The target is tRNA (pseudouridine(54)-N(1))-methyltransferase from Thermoprotei.

Target sequence: MRYIVLVVDNIGFFIDRTSVLSRCVSAAIFLSHNLRGDVIFRIFVRDGEYLITFKPTSLRNVRADEQSMGGILKKAYKAMARSIVKTKKIHHGVVLARKSFIAALKRPPETLLLYEASNGKDLRNIKLSGKYNNILYVLSSNLKYTSFEVEYFISHDFIPISVSVSPVSIDARIVLFNNEMDRRGI

Starting binder sequence: NKEKERLEFYIEFEDDVYSEEYSQALLKLIDMGSQKAKPFLEELPESKDQKDEELKKKAKEFIASN

Modelled complex:
């Protein structure tokens, strides 16, 4: 399993940057015209502590295009703007919940823990041992993290990595991450 | 007890809490008297679906008795 977690500051990102988020969802869970059944995509919203989770194996009536996904993201925005308390289904395979940062990073045992950092190790040079059956990859929208988040990464042995030496958009970083995992047969 | 532990692990890491599989796992764990399932039963997701009423009823009874 691949767990991809995008961290954004607030719910405004869902309206002001809808096309960026749509491309992130597509980059994470689609390969060509098919869904990636081995990927879970999570969007953690710092302000308000919201988690939007995309599970491809549960998705229905979804195309790999920006406009189809944009409607789902706007629906999530409206639910968050109403300050929901209980977990809500936004769409088949798309769940909105109130969760802490720690809860947003939930993973099974034997998961390789990575986060995208400006000075991270080149992902192509990271040795992936056969003892890991799962990967958790975290990136923020601006590659910046709070002191609490950094302390969590250090205390839990997250490896700072980079998927690109060049400045690229966050959706492109997700594409590059998935491509490297595909090349390794993971 | 192995089946109970398997279902407890499953509900802890399941991301799609609206799936029928998740609901059935919780129903089984109620029948097994699982204390680890209690937090998940206390935070059942919002649903307007009639098929979820059995789970809501049994969860309410289980929480009240345990």
């Amino acid at each position: 399993m691949r767990y991809i977690v995008l961290v954004v500051d607030n719910i405004g990102f869902f309206i002001d940057r809808t096309s960026v988020l749509s491309r992130c969802v597509s980059a994470a869970i689609f390969l060509s015209h098919n869904l990636r059944g081995d990927v879970i995509f999570r969007i953690f919203v710092r302000d308000g502590e919201y988690l939007i989770t995309f599970k491809p194996t549960s998705l229905r009536n979804v195309r790999a295009d920006e406009q189809s996904m944009g409607g789902i993201l706007k629906k999530a925005y409206k639910a968050m703007a109403r300050s929901i308390v209980k977990t809500k289904k936004i769409h088949h395979g798309v769940v909105l919940a109130r969760k802490s940062f720690i809860a947003a990073l939930k993973r099974p045992p034997e998961t390789l823990l990575l986060y995208e950092a400006s000075n991270g190790k080149d992902l192509r040079n990271i040795k992936l041992s056969g003892k890991y059956n799962n990967i958790l990859y975290v990136l923020s929208s601006n590659l910046k993290y709070t002191s609490f988040e950094v302390e969590y990464f250090i205390s839990h042995d997250f490896i700072p990595i980079s998927v690109s030496v060049s400045p690229v958009s966050i959706d492109a970083r997700i594409v590059l991450f998935n491509n490297e995992m595909d090349r390794r047969g993971i | 007890n192995k089946e109970k532990e398997r279902l407890e692990f499953y509900i802890e890491f399941e991301d799609d809490v609206y799936s029928e599989e998740y609901s059935q796992a919780l129903l089984k764990l109620i029948d097994m008297g699982s204390q680890k399932a209690k937090p998940f039963l206390e935070e059942l997701p919002e649903s307007k679906d009639q098929k979820d009423e059995e789970l809501k009823k049994k969860a309410k009874e289980f929480i009240a008795s345990n």

All structures and binding outcomes here are computational predictions, and none has been measured.

The starting design is the running best as the first trial begins. Is binding preserved, improved or reduced following the binder mutation E14W?

Prediction: Reduced. The binder's Glu14 forms a salt bridge with target Lys55 and a backbone hydrogen bond to target Lys106. With tryptophan, the binder cannot be placed confidently, plausibly because a bulky neutral ring cannot replace the charge pairing.

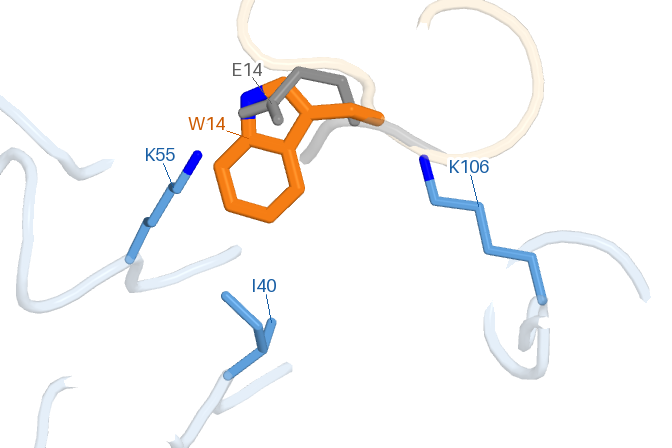
E14W, laid onto the earlier pose near target Ile40, Lys55 and Lys106, with the old side chain gray, the new one orange and target residues blue. Dashes in these pictures mark polar contacts in a single prediction; a bond that most other predictions lack is treated as absent in the text.

Is F13I/S47N favourable or unfavourable for binding?

Prediction: Favourable. Phe13, in the binder's first helix, rests against target Arg107 and Pro108, and isoleucine adds contact with Lys106. In a binder loop, Ser47 has no lasting contact, whereas Asn47 hydrogen-bonds to the target's Thr87 backbone. Binder Glu43 also gains a bond to that backbone, while binder Tyr18 loses one to target Lys89. Either mutation could be responsible, and both enter the running best.

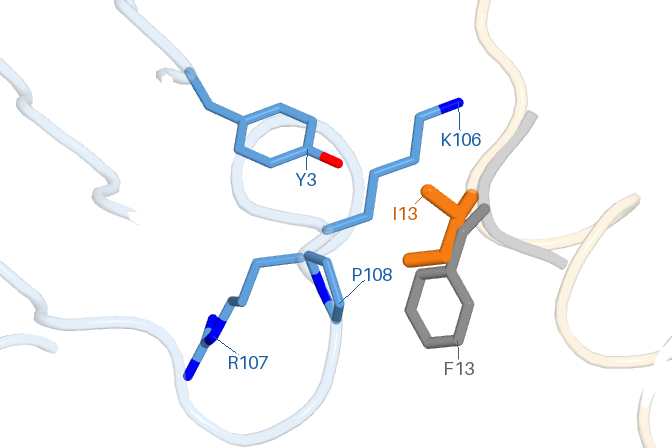
F13I beside target Lys106, Arg107 and Pro108.

If we introduce D15F, should we expect the binder to improve?

Prediction: No, expect a steep decline. The binder's Asp15 lies against target Ile40 and Thr53 and forms salt bridges with Arg42 and Lys106. Phenylalanine leaves the docking uncertain, suggesting that hydrophobic bulk is a poor substitute for a carboxylate between these positive groups.

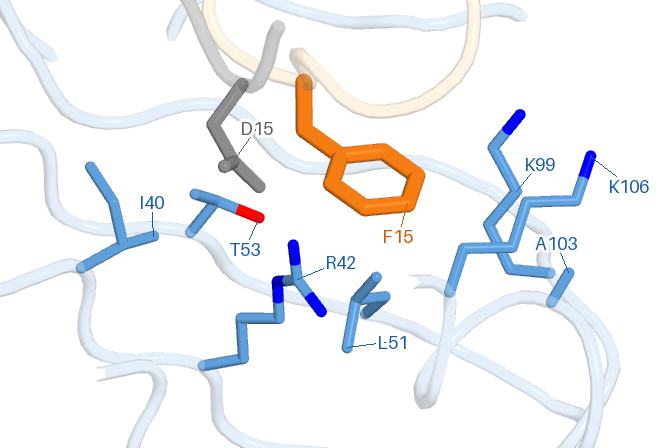
D15F among target Ile40, Arg42, Thr53 and Lys106.

Is the I13T/E46K variant going to bind the target worse?

Prediction: Yes, much worse. The binder's Ile13 sits against target Lys106 through Pro108, while its Glu46 only grazes target Lys86. The variant has no reliable binding mode. Threonine offers less nonpolar surface and lysine brings positive charge to a positive region, but their effects cannot be separated.

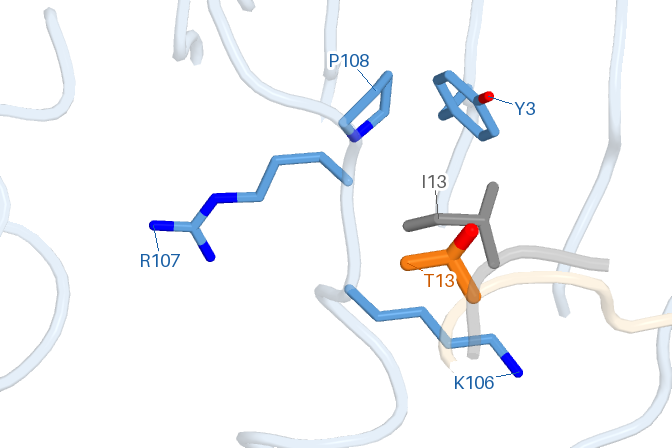
I13T near target Lys106, Arg107 and Pro108.

Is binding worse or better with D15N?

Prediction: Far worse. Asparagine nearly matches the shape of the binder's Asp15 but cannot form its salt bridges with target Arg42 and Lys106, and the model no longer settles on a complex. Together with D15F, this points to a need for negative charge.

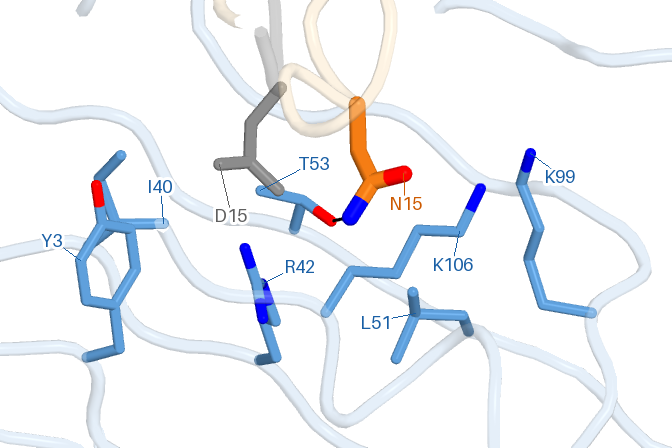
D15N near target Arg42, Thr53 and Lys106.

Does D49E preserve, improve or reduce binding?

Prediction: It reduces binding sharply. Asp49, in a binder loop, touches target Lys89 and hydrogen-bonds to its backbone. Glutamate keeps the charge, yet the binder's placement becomes doubtful. The extra methylene may carry the carboxylate past its backbone partner.

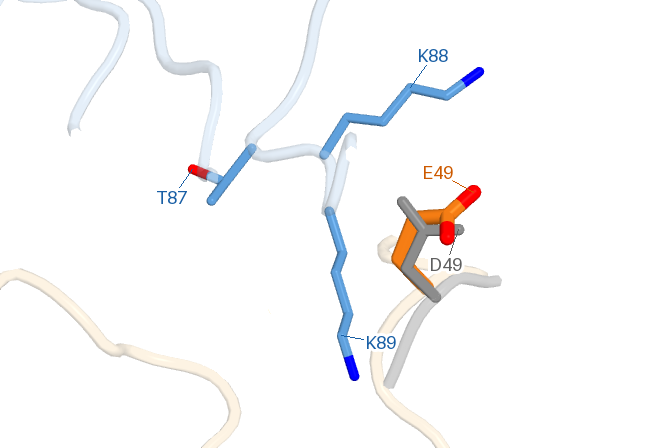
D49E beside target Thr87, Lys88 and Lys89.

Would you call E14Q favourable or unfavourable?

Prediction: Strongly unfavourable. The binder's Glu14 both leans on target Lys55 and pairs with its charge. Glutamine has the same reach without the charge and yields no dependable complex, so the salt bridge probably matters.

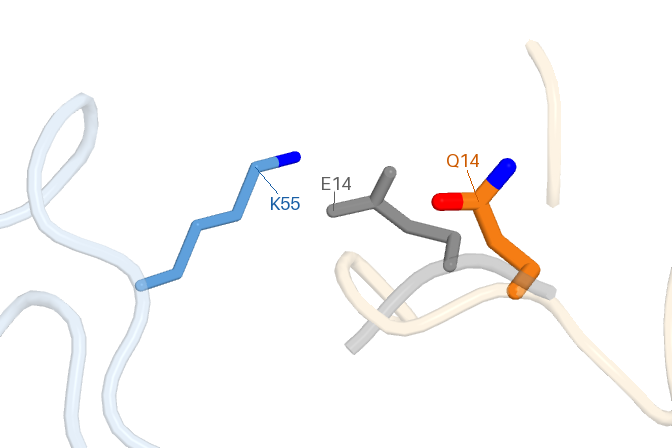
E14Q next to target Lys55.

Should we expect an improvement from E12Y?

Prediction: Yes, improvement is expected. Glu12, in the binder's first helix, only brushes target Lys106, whereas tyrosine packs against it. An aromatic ring can cover a lysine's long hydrocarbon stem, which may explain the gain. Tyr12 joins the running best.

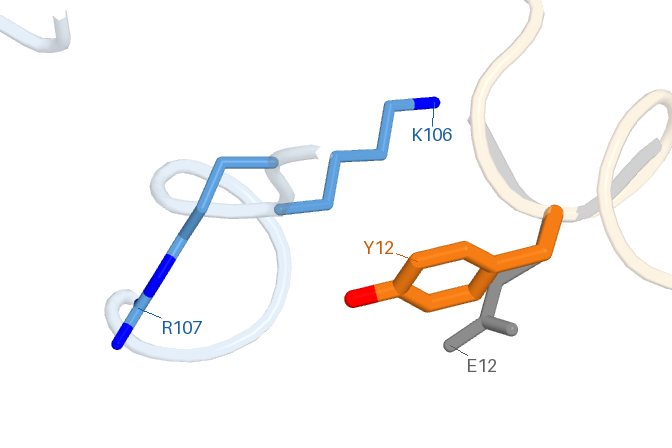
E12Y near target Lys106 and Arg107.

Will the D49F variant bind worse?

Prediction: Yes, by a wide margin. The binder's Asp49 now rests on target Lys88 and Lys89, still bonding to the Lys89 backbone. Phenylalanine's ring cannot make that bond, and no convincing arrangement emerges. As with D49E, a short polar side chain seems to be what fits.

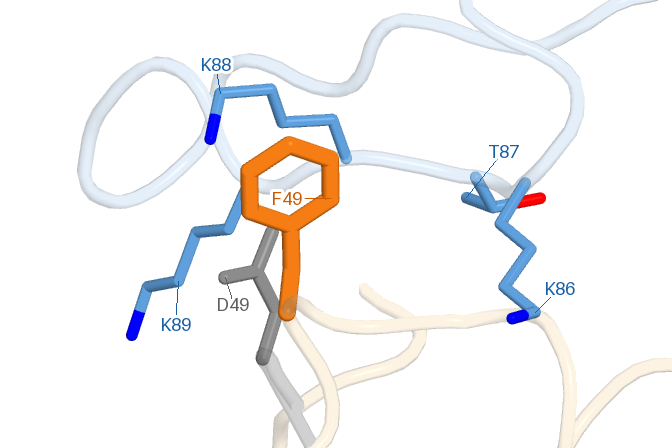
D49F, laid onto the earlier pose, beside target Lys86 through Lys89.

Does E14D/D16R make binding worse or better?

Prediction: Much worse. In the binder, Glu14 pairs with target Lys55 and Asp16 hydrogen-bonds to target Ser58. After the mutations, the docking is unresolved. Aspartate may fall short of Lys55, and arginine may be repelled by nearby lysines, but this trial cannot apportion the loss.

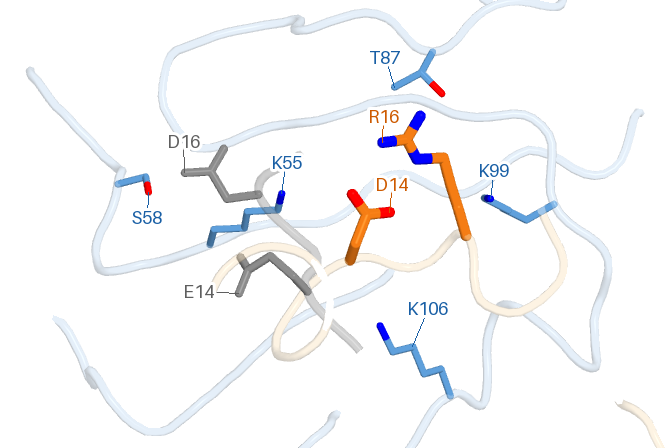
E14D/D16R with target Lys55, Ser58 and Lys106.

Is binding preserved, improved or reduced following E46D?

Prediction: Preserved. The binder's Glu46 makes a backbone hydrogen bond to target Lys86, while aspartate hardly reaches that residue. The contact appears to contribute little, and the running best keeps Glu46.

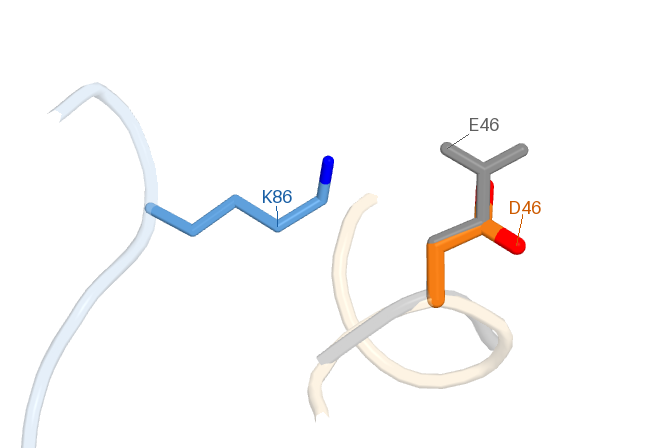
E46D beside target Lys86.

Is Y18F favourable or unfavourable for binding?

Prediction: Favourable. The binder's Tyr18, in a loop, nestles against target Thr87, Lys88, Lys89 and Val95 and hydrogen-bonds to the Thr87 backbone. Phenylalanine keeps the packing without that bond, and binder Glu46 loses its bond to target Lys86. The ring seems to do the useful work, and the hydroxyl may not repay the cost of shedding water. The running best takes Phe18.

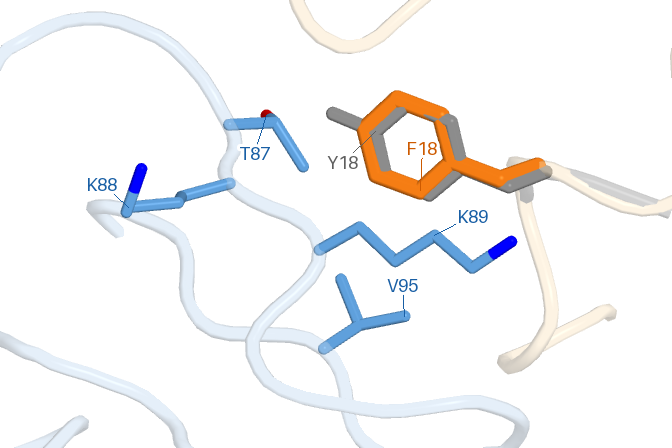
Y18F against target Thr87, Lys88, Lys89 and Val95.

If we introduce F18Y/N47K, should the binder improve?

Prediction: No, expect a large decline. Binder Tyr18 keeps the ring's packing and bonds to the target backbone from Thr87 to Lys89. Binder Lys47, however, loses the asparagine's contact with target Lys86 and its bond to the Thr87 backbone. Binder Glu43 also leaves those residues, forming a salt bridge with target Lys99. The drop exceeds the earlier gap between tyrosine and phenylalanine, suggesting that N47K adds to the damage.

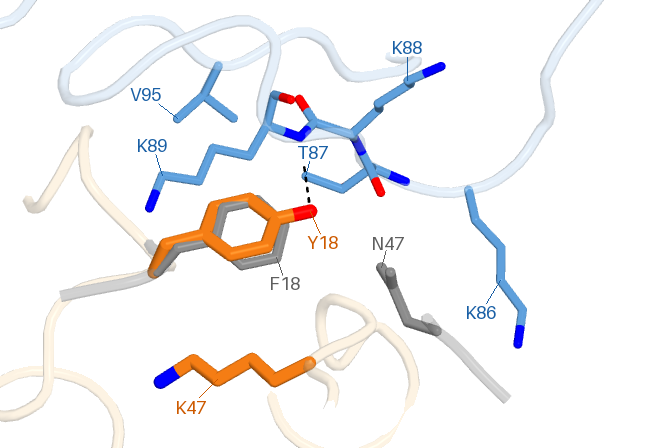
F18Y/N47K near target Lys86 through Lys89 and Val95.

Is the P45A variant going to bind worse?

Prediction: Yes, far worse. Neither proline nor alanine at this binder position holds a steady contact with the target. Elsewhere, binder Glu43 lets go of target Lys86 and Thr87, and binder Asp15 loses touch with target Ile40, although binder Glu46 gains a salt bridge with Lys86. Proline's rigidity may keep the loop in shape for its neighbours.

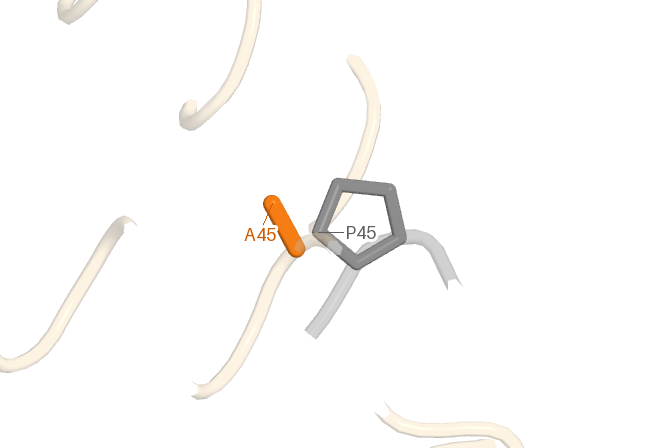
P45A, with no target residue close enough to be drawn.

Is binding worse or better with D52N?

Prediction: Neither; it is essentially unchanged. This binder loop position makes no persistent target contact with either side chain, which may be why its charge is dispensable. The running best retains Asp52.

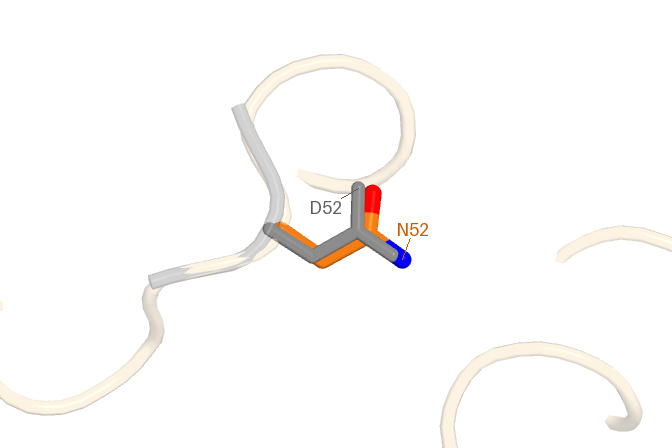
D52N, with no target residue near enough to show.

Does V17P preserve, improve or reduce binding?

Prediction: It preserves binding. The binder's Val17 only skims target Thr87 and Val95. Proline settles against Val95, and binder Tyr12 gains a backbone hydrogen bond to target Lys106, but these additions bring no clear benefit. Val17 stays.

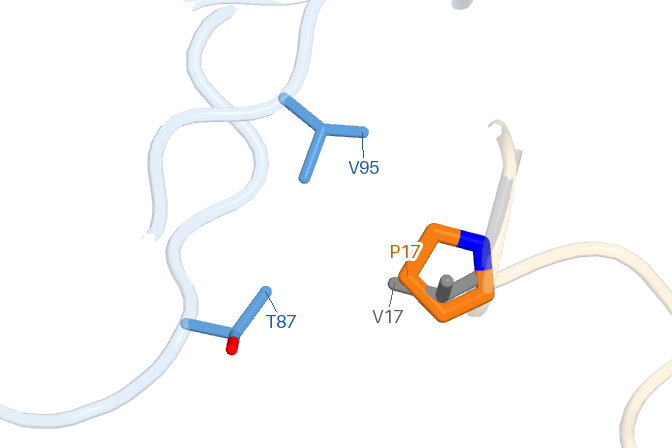
V17P near target Thr87 and Val95.

Would V17F be favourable or unfavourable?

Prediction: Very unfavourable. Phenylalanine presses against target Thr87 and Val95, which the binder's valine scarcely reaches, so the contacts alone do not explain the loss. Since compact proline is tolerated, the large ring may strain the binder's loop.

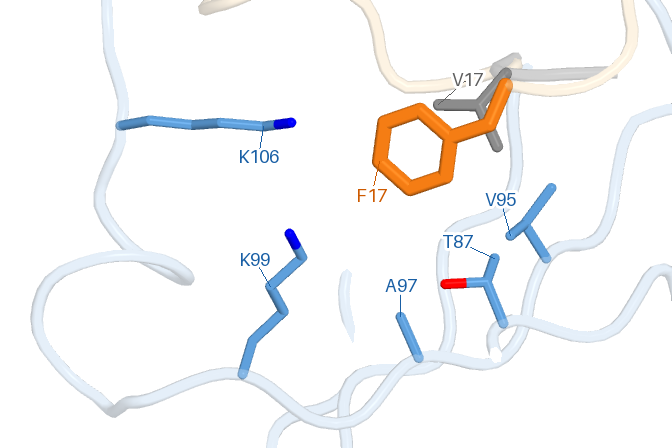
V17F among target Thr87, Val95, Ala97 and Lys99.

Should we expect I13E/D49Y to improve the binder?

Prediction: No, expect a severe decline. The binder's Ile13 covers target Lys106 through Pro108, and its Asp49 forms a salt bridge with target Lys88 and bonds to the Lys89 backbone. The variant cannot be docked with confidence. Charge at a packing position and bulk at a polar one could each hurt, and neither is isolated here.

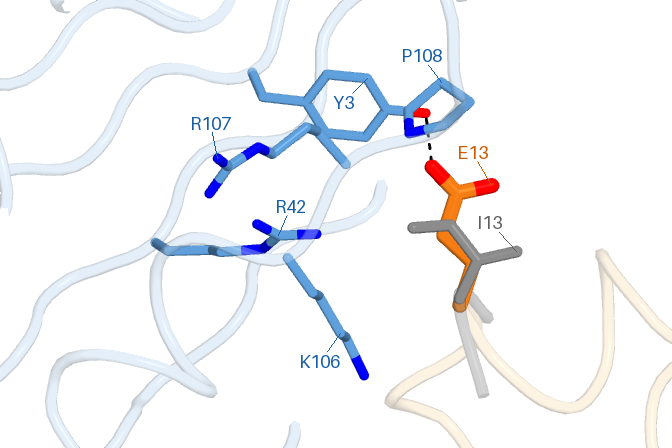
I13E beside target Lys106, Arg107 and Pro108.

The overall best design carries E12Y/F13I/Y18F/S47N. It has a confidently modelled interface and is predicted to bind far better than the starting design.

Final binder sequence: NKEKERLEFYIYIEDDVFSEEYSQALLKLIDMGSQKAKPFLEELPENKDQKDEELKKKAKEFIASN

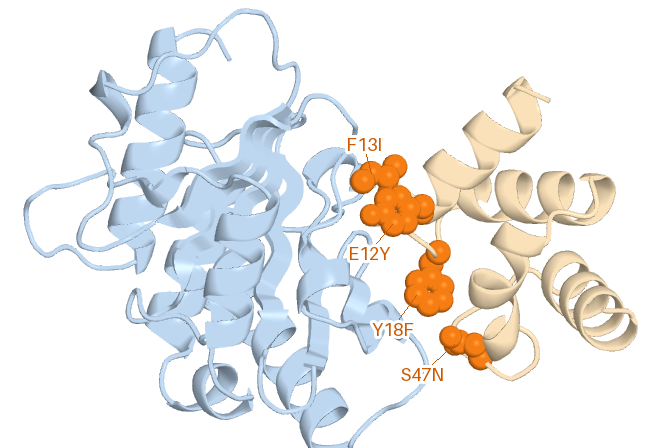
The final complex, with the target pale blue, the binder pale orange and the side chains that differ from the start as orange spheres.

What does this target want from a binder? The predictions favour acidic side chains matched to its basic residues: binder Glu14 at target Lys55, Asp15 between target Arg42 and Lys106, and Asp49 at target Lys88 and the Lys89 backbone. They also favour nonpolar packing, with binder Phe9, Tyr12 and Ile13 along target Lys106 through Pro109, and binder Phe18 against target Thr87 through Lys89 and Val95. Polar groups complete the modelled interface, with binder Asp16 bonding to target Ser58, and binder Glu43 and Asn47 to the target's Thr87 backbone. Binder Pro45 seems to support them indirectly.

On the binder, the predictions argue against removing the charge at 14 or 15, lengthening Asp49, replacing Pro45 with alanine, or placing an aromatic ring at 14, 15, 17 or 49. Polar residues at 13 and positive ones at 16, 46 or 47 are also suspect, though they appear only in paired mutations.